The target is CRISPR type III-B/RAMP module-associated protein Cmr5, from Cyanophyceae.

Target sequence: MINYDPRKISIKVYTNLKDVKDSTQDSKHHDEQKNQAVELYTYIATWGLLRLKGEDAALVNQAQKQKVVRCFFKTLSQLVFPSDRSNPLEGLPGLDRLTQMSASEYLGVTGVALQVAREFSFWAESLYAKQKTNNV

Starting minibinder sequence: SSRVERIERIADEVRELVAELILGGDINIVGFVSFVESQIELAARLQRDADPDDPEAQAQAERTWLNALLQLRAYRAELRARQ

Modelled complex:
């Protein structure tokens, strides 16, 4: 059973997403990162967590969106499996792990994933806020 | 339309499955509550907001409800197999 303090979820999301933002200074990269981060919640609810995991391979030509999806699964892995330093939901091994879960585990992980995605949307709005024209 | 009616039937079945699983008593309460509060609440909002004449909005609502249904059915099948 997973028992999470909401503050732990929020802080972990902020920390990991900020690292992704700080990995580049390019504003177009930031726009792509933000767009992916705010889409995660609806994507997971509509298509499922497993399909989002499959998008990692499909996003090979969309590096900034791929970084955010990878960040999401890193964050989810850290919250769901906090004692496992391999981050078992990351990468293609994470696809195998998700397909091997029991139905009850997968549903529970999906529930946590939706909470994490909501925090991604929240923090993306503040982290990627643009400082635009001041004197027009 | 026939899609609007299909979405309503899927949504009704999801709600019935949630009630059945709660009454069945052996659930992972944290994950289950989070799934209900997020997945099902979003599905209901998408259904409510989808213009009947907008096939993309209708498809999204249907897919979101179907995703919930399939996960709940798999969970129920697992519980029944343990009995």
């Amino acid at each position: 059973m997973i028992n999470y303090d909401p503050r732990k979820i929020s802080i972990k999301v902020y920390t990991n997403l900020k690292d992704v933002k700080d990995s580049t200074q390019d504003s177009k990269h930031h726009d792509e990162q933000k767009n992916q981060a705010v889409e995660l919640y609806t994507y997971i609810a509509t298509w499922g967590l497993l399909r989002l995991k499959g998008e990692d391979a499909a996003l090979v030509n969309q590096a900034q969106k791929q970084k955010v999806v990878r960040c999401f699964f890193k964050t989810l892995s850290q919250l769901v499996f906090p004692s496992d330093r391999s981050n078992p939901l990351e990468g293609l091994p994470g696809l195998d792990r998700l397909t091997q879960m029991s139905a009850s585990e997968y549903l529970g992980v999906t529930g946590v994933a939706l909470q994490v995605a909501r925090e991604f949307s929240f923090w993306a709005e503040s982290l990627y806020a643009k400082q635009k024209t001041n004197n027009v | 339309s026939s899609r609007v009616e299909r979405i309503e039937r899927i949504a009704d079945e999801v709600r019935e499955l949630v009630a059945e699983l709660i009454l069945g008593g052996d659930i992972n309460i944290v994950g289950f509550v989070s799934f209900v509060e997020s997945q099902i609440e979003l599905a209901a909002r998408l259904q409510r907001d989808a213009d009947p004449d907008d096939p993309e909005a209708q498809a999204q609502a249907e897919r979101t409800w179907l995703n919930a249904l399939l996960q709940l059915r798999a969970y129920r099948a697992e519980l029944r197999a343990r009995q």

All structures and outcomes described here are a model's predictions, plausible but untested by experiment.

## Round 1: Position 32

Problem: What happens when the binder's Phe32, in helix 2, is swapped to Ile?

Solution: Predicted binding is greatly reduced. Phe32 only grazes the target's Leu107, yet with the smaller, branched Ile the binder cannot be placed reliably. So light a contact does not explain the loss. The starting design remains the current lead.

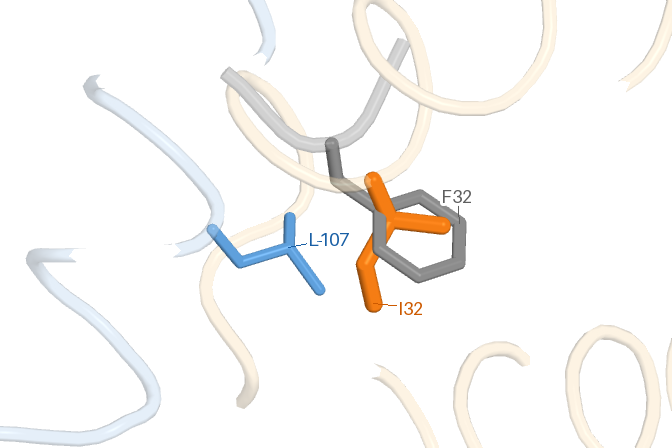
Phe32 to Ile beside the target's Leu107, with the old side chain gray, the new one orange and target residues blue. These views use one predicted model apiece and draw its polar contacts as dashes; the text goes by what most predictions agree on, which may be fewer bonds.

## Round 2: Position 60

Problem: How does the binder fare with Gln60 to Ser in helix 3?

Solution: The swap is computed to be strongly unfavorable and is dropped. Gln60 brushes the target's Thr42 and Thr46, while the Ser variant has no dependable bound arrangement. Ser favors helices less than Gln does, so the cost may lie partly in the binder's own fold.

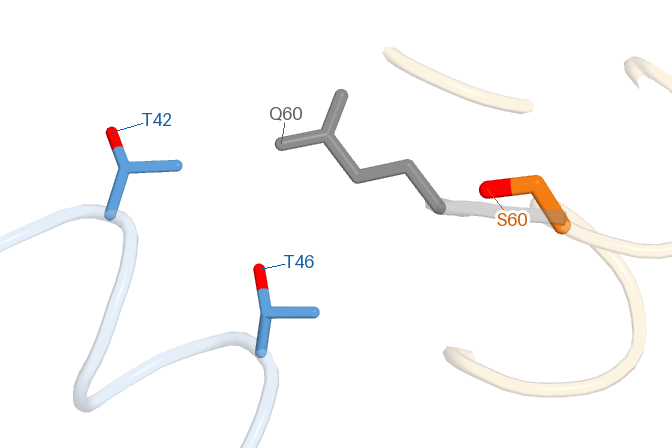
Gln60 to Ser near the target's Thr42 and Thr46.

## Round 3: Position 71

Problem: Gln71 to Asn shortens an amide side chain in the binder's helix 3. What follows?

Solution: Predicted binding is essentially unchanged, and Gln stays. Gln71 rests against the target's Tyr106 and hydrogen-bonds to its Thr110, whereas Asn only skims Tyr106 and Leu107. Meanwhile the binder's Phe32 settles against Leu107, which may offset the loss.

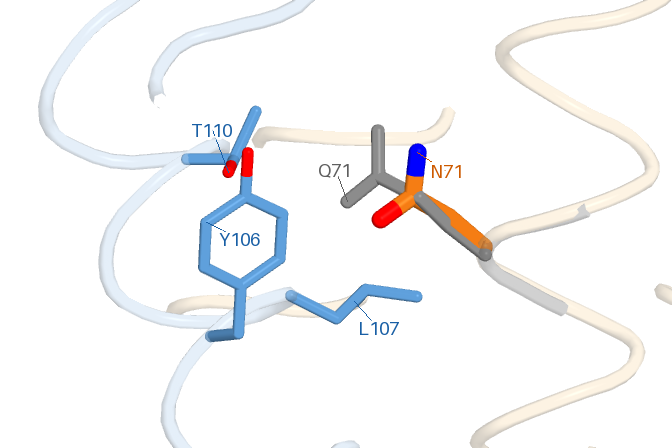
Gln71 to Asn with the target's Tyr106, Leu107 and Thr110.

## Round 4: Position 78

Problem: What is the effect of Glu78 to Ile, late in the binder's helix 3?

Solution: There is a large reduction in predicted binding, so Glu is kept. Glu78 lies against the target's Ala103 and hydrogen-bonds to the backbone of Ala103 and Ser104, as well as the Ser104 side chain. Ile's hydrocarbon side chain cannot make these bonds, a likely reason the variant has no convincing placement.

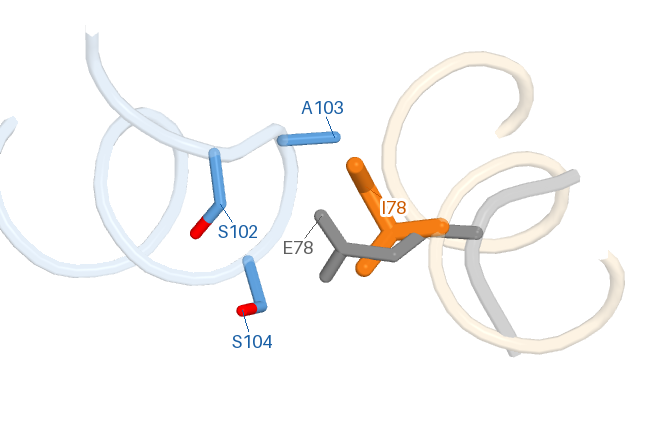
Glu78 to Ile, laid onto the earlier design's pose, near the target's Ser102, Ala103 and Ser104.

## Round 5: Position 29

Problem: In a binder loop, what does Ile29 to Asn do?

Solution: Predicted binding is improved, and this variant becomes the current lead. Neither residue keeps steady contact with the target, but the binder's Phe32 now meets the target's Leu107, and the binder's Glu78 meets the target's Ser102. The benefit seems indirect: polar Asn may suit the loop better and help seat the neighboring helix.

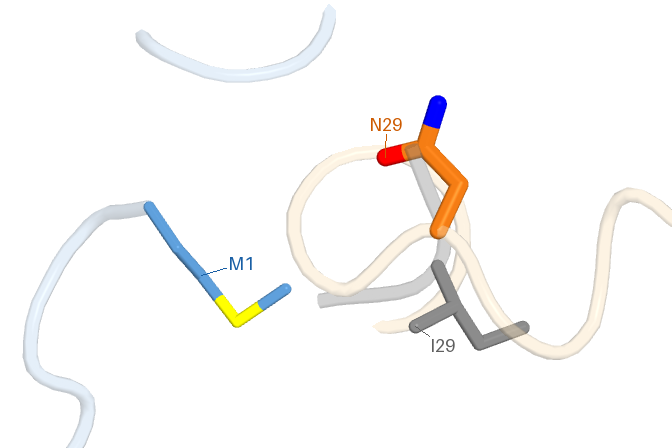
Ile29 to Asn, shown with the target's Met1.

## Round 6: Position 38

Problem: How does Ser38 to Leu, in the binder's helix 2, compare with the current lead?

Solution: It is computed to be strongly favorable and is carried forward. Ser38 touches the target's Leu114, and its backbone hydrogen-bonds to the target's Tyr41. Leu keeps both interactions and also nestles against the target's Tyr41, Gln115 and Arg118.

Burying more nonpolar surface probably outweighs the losses elsewhere: the binder's Ser34 gives up its bond to the target's Gly111 backbone, and the binder's Glu78 leaves the target's Ser102.

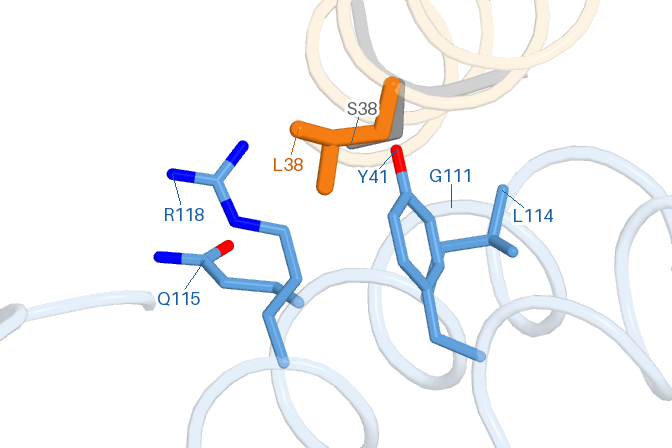
Ser38 to Leu among the target's Tyr41, Leu114, Gln115 and Arg118.

## Round 7: Position 32

Problem: With Asn29 and Leu38 in the binder, what does Phe32 to Ile do?

Solution: This time predicted binding is improved, and Ile32 joins the current lead. Both side chains sit against the target's Leu107, so the contacts do not explain the gain. The contrast with round 1 shows that a swap depends on its background, though the roles of Asn29 and Leu38 cannot be separated here.

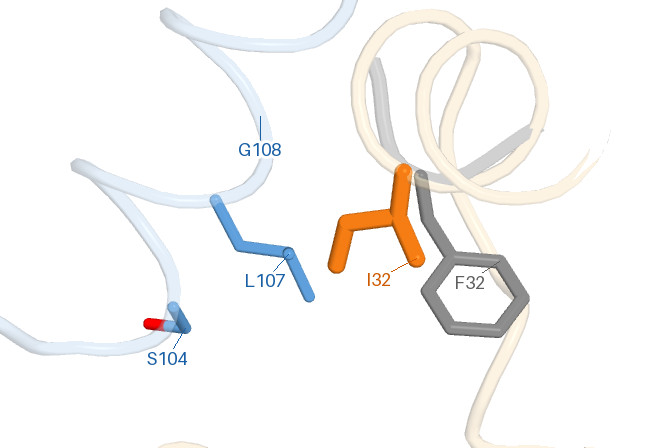
Phe32 to Ile near the target's Ser104, Leu107 and Gly108.

## Round 8: Position 78

Problem: Glu78 to Thr puts a short, polar side chain in the binder's helix 3. How does it fare?

Solution: Predicted binding is reduced, and Glu remains. Thr still touches the target's Ala103, but the hydrogen bonds to Ala103 and Ser104 disappear. Its hydroxyl presumably cannot reach the groups that the longer Glu engages.

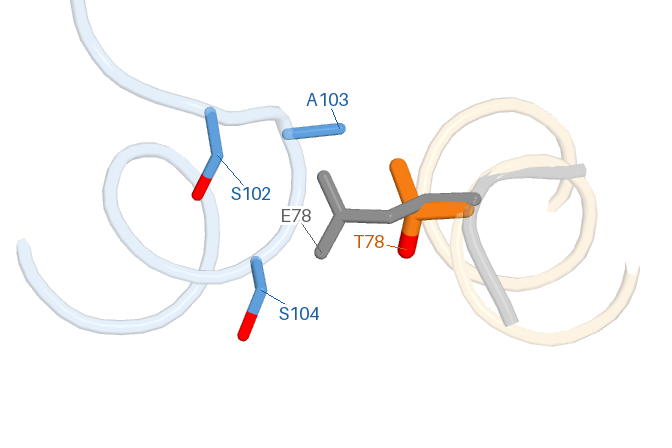
Glu78 to Thr beside the target's Ser102, Ala103 and Ser104.

## Round 9: Position 35

Problem: What comes of Phe35 to Met in the binder's helix 2?

Solution: The computed effect is highly unfavorable, so the swap is set aside. Phe35 presses against the target's Leu107 and Thr110. Met keeps Leu107 but trades Thr110 for Gly111. A flexible chain may fill this patch less well than a broad, rigid ring, even though both are hydrophobic.

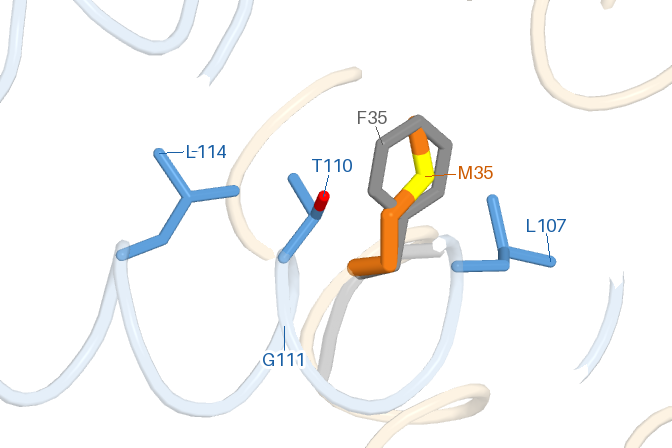
Phe35 to Met with the target's Leu107, Thr110, Gly111 and Leu114.

## Round 10: Position 34

Problem: Ser34 to Gln lengthens a polar side chain in the binder's helix 2. What is the result?

Solution: Predicted binding stays about the same, and Ser is retained. In the current lead, Ser34 lies against the target's Gly111 and Gln115 and hydrogen-bonds to the latter. Gln touches the same residues without the bond, suggesting that this bond adds little.

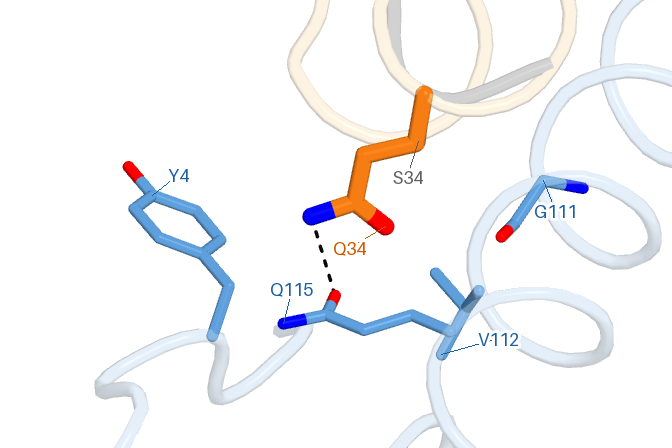
Ser34 to Gln near the target's Tyr4, Gly111, Val112 and Gln115.

## Round 11: Position 35

Problem: How does the binder respond to Phe35 to Ile?

Solution: Predicted binding is sharply reduced, and Phe stays. Where the ring contacts the target's Leu107 and Thr110, Ile leaves the whole bound arrangement uncertain. It is shorter and branches close to the backbone, so it probably cannot cover the same surface.

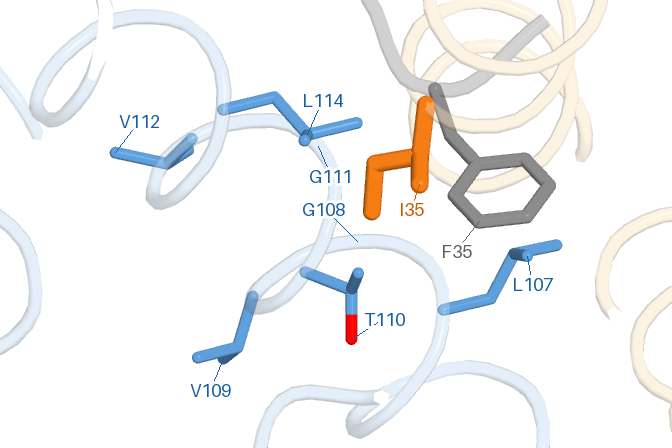
Phe35 to Ile, laid onto the earlier design's pose, with target residues including Leu107, Thr110, Gly111 and Leu114.

## Round 12: Position 35

Problem: Leu branches farther from the backbone than Ile. What does Phe35 to Leu do in the binder?

Solution: This swap is also computed to be very unfavorable and is not kept. Leu reaches the target's Leu107 and Thr110 just as Phe does, although the binder's Gln71 loses contact with the target's Tyr106. Touching the same neighbors apparently does not reproduce the fit of a flat ring.

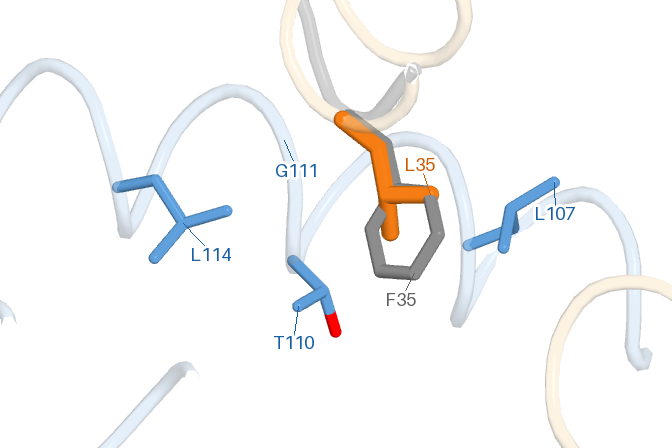
Phe35 to Leu beside the target's Leu107, Thr110, Gly111 and Leu114.

## Round 13: Position 78

Problem: What happens with Glu78 to Val in the binder's helix 3?

Solution: Val reduces predicted binding, leaving the current lead in place. Like the similarly shaped Thr, it retains contact with the target's Ala103 but loses the hydrogen bonds to Ala103 and Ser104. This again points to those bonds as Glu's main contribution.

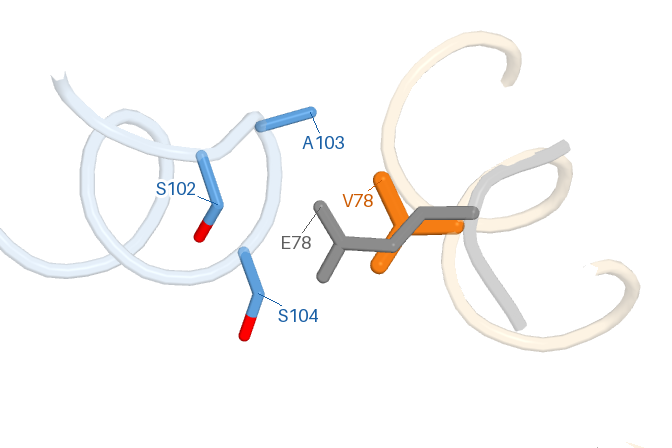
Glu78 to Val near the target's Ser102, Ala103 and Ser104.

## Round 14: Position 35

Problem: Phe35 to Tyr adds a hydroxyl to the binder's ring. How does it compare?

Solution: The swap is computed to be roughly neutral, so Phe remains. Tyr preserves the contacts with the target's Leu107 and Thr110 and adds Gly111 and Leu114, with no clear benefit. Set beside Met, Ile and Leu, it suggests that the aromatic ring is what matters here.

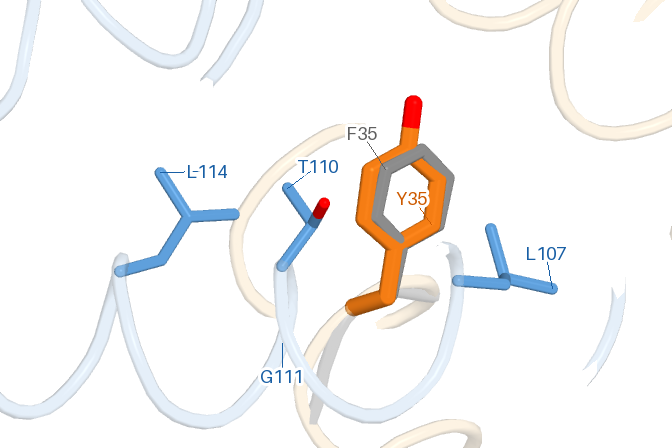
Phe35 to Tyr among the target's Leu107, Thr110, Gly111 and Leu114.

## Round 15: Position 78

Problem: What follows from Glu78 to Arg, which reverses a charge on the binder?

Solution: Predicted binding is greatly reduced, and the swap is dropped. The variant has no trustworthy position on the target. Glu can accept hydrogen bonds from the target's backbone at Ala103 and Ser104, whereas the bulkier Arg side chain is a donor and is probably mismatched there.

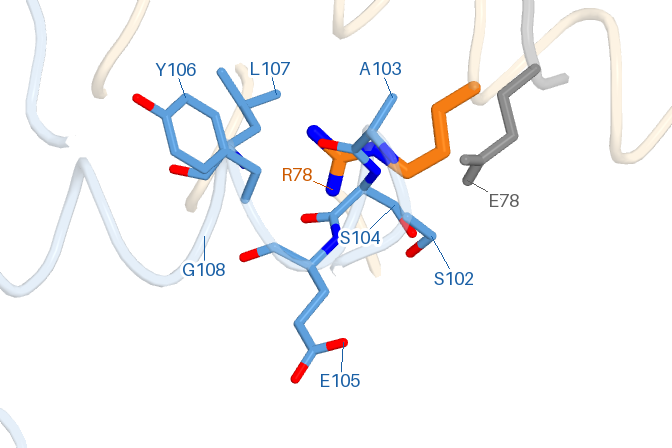
Glu78 to Arg, laid onto the earlier design's pose, with the target's Ser102 through Gly108.

## Round 16: Position 39

Problem: In the binder's helix 2, what is the effect of Gln39 to Ile?

Solution: Predicted binding is about level, and Gln stays. Gln39 touches the target's Ala45 and hydrogen-bonds to its backbone. Ile keeps the contact without the bond, and the binder's Leu42 also parts from Ala45. Neither lost interaction appears essential.

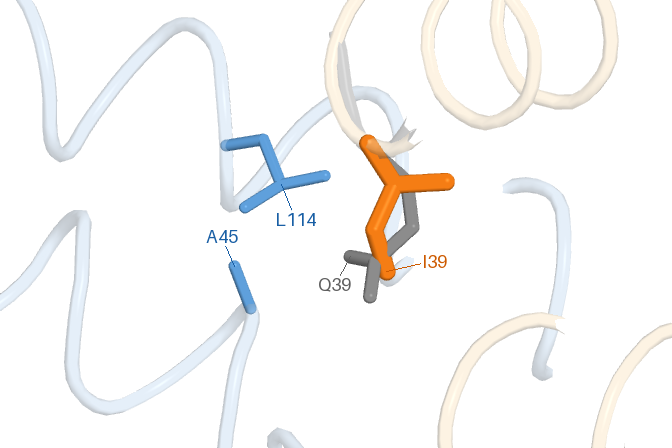
Gln39 to Ile beside the target's Ala45 and Leu114.

## Round 17: Position 38

Problem: Leu38 to His introduces a polar ring into the binder's helix 2. How does it fare?

Solution: There is little change in predicted binding, so Leu is retained. In the current lead, Leu38 contacts the target's Leu114, Gln115 and Arg118. His lies against Tyr41, Leu114 and Arg118, hydrogen-bonding to Tyr41 and Arg118, with its backbone also bonding to Tyr41.

The binder's Ser34 leaves the target's Gln115 and regains its bond to the Gly111 backbone. These gains and losses seem to balance.

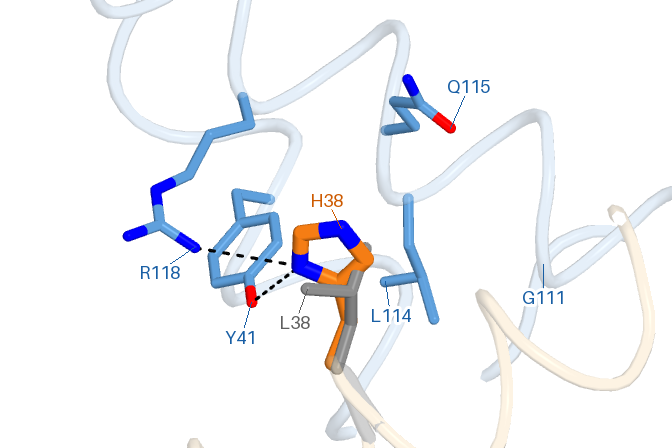
Leu38 to His among the target's Tyr41, Leu114, Gln115 and Arg118.

## Round 18: Position 32

Problem: What does Ile32 to Tyr do in the binder's helix 2?

Solution: It is computed to be strongly unfavorable, and Ile stays. Tyr keeps the contact with the target's Leu107 and adds Gly108, while the binder's Leu42 loses the target's Ala45. That same loss is tolerated in round 16, so it is an unlikely explanation alone. The larger, hydroxyl-bearing ring may fit poorly against the target helix.

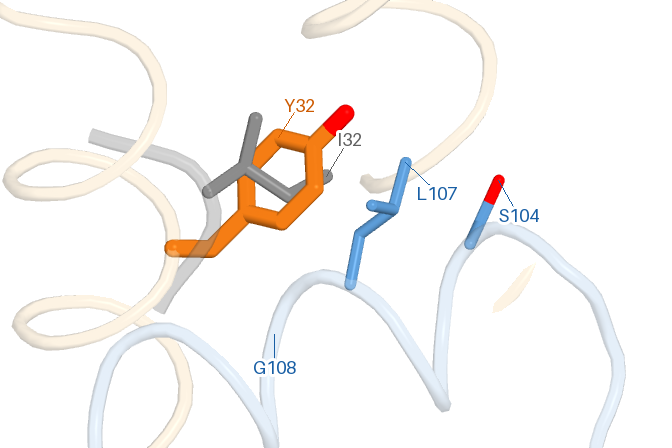
Ile32 to Tyr near the target's Ser104, Leu107 and Gly108.

## Round 19: Position 39

Problem: How does Gln39 to Tyr, in the binder's helix 2, compare with the current lead?

Solution: Predicted binding is much reduced, and Gln is kept. Tyr preserves both the contact with the target's Ala45 and the bond to its backbone, and it also reaches the target's Leu114. These contacts do not account for the decline. Since Ile is tolerated, the ring's bulk is a possible cause.

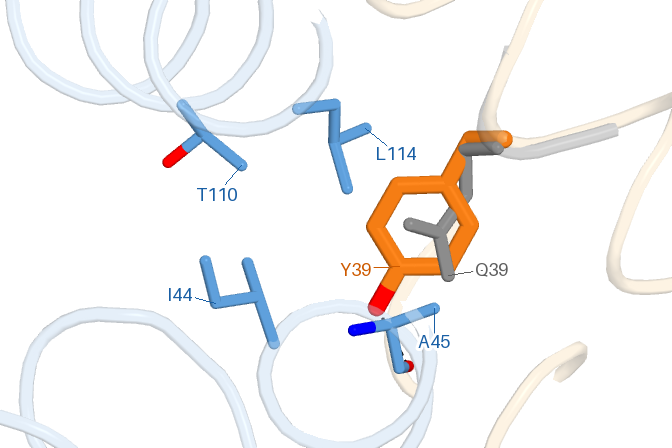
Gln39 to Tyr with the target's Ile44, Ala45, Thr110 and Leu114.

## The resulting design

The best design overall comes from round 7 and carries Ile29 to Asn, Phe32 to Ile and Ser38 to Leu. Its predicted binding is greatly improved over the start, and its interface is modelled with confidence.

Final sequence: SSRVERIERIADEVRELVAELILGGDINNVGIVSFVELQIELAARLQRDADPDDPEAQAQAERTWLNALLQLRAYRAELRARQ

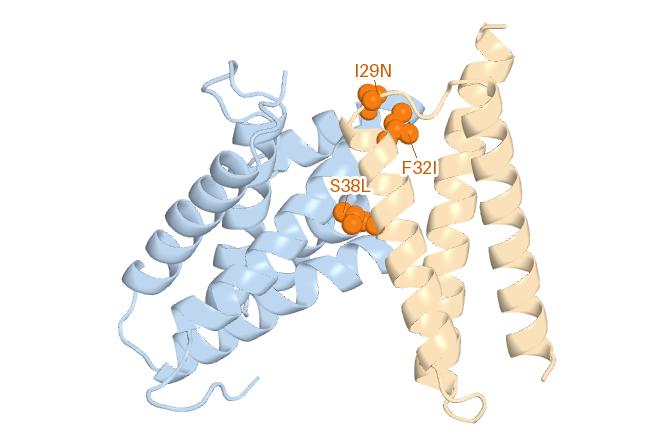
The whole final complex, with the target pale blue, the binder pale orange and the side chains that differ from the start as orange spheres.

## What this target wants

The predictions favor a binder whose helix 2 lays well-fitted side chains along the target from Leu107 to Arg118. Binder position 35 does best with an aromatic ring, Phe or Tyr. Position 38 favors more reach than Ser offers, with Leu and His about equal. Ile is preferred at 32 once Asn29 and Leu38 are present, and Asn at loop position 29 appears to help indirectly.

On the binder's helix 3, the predictions favor Glu78, whose carboxylate reaches the target's Ala103 and Ser104, and Gln over Ser at 60. The binder's Leu42, Arg63, Thr64 and Asn67 cover the target's stretch from Tyr41 to Trp47, and its Leu72 and Tyr75 meet the target's Leu107, but no swap tests these positions. There is some latitude at binder positions 34, 39 and 71, which tolerate Gln, Ile and Asn respectively.

The predictions argue against Met, Ile or Leu at binder position 35, Tyr at 32 or 39, and Thr, Val or especially Ile or Arg at 78. Added contacts alone do not ensure improved predicted binding, so each side chain is best judged by its fit within the design that carries it.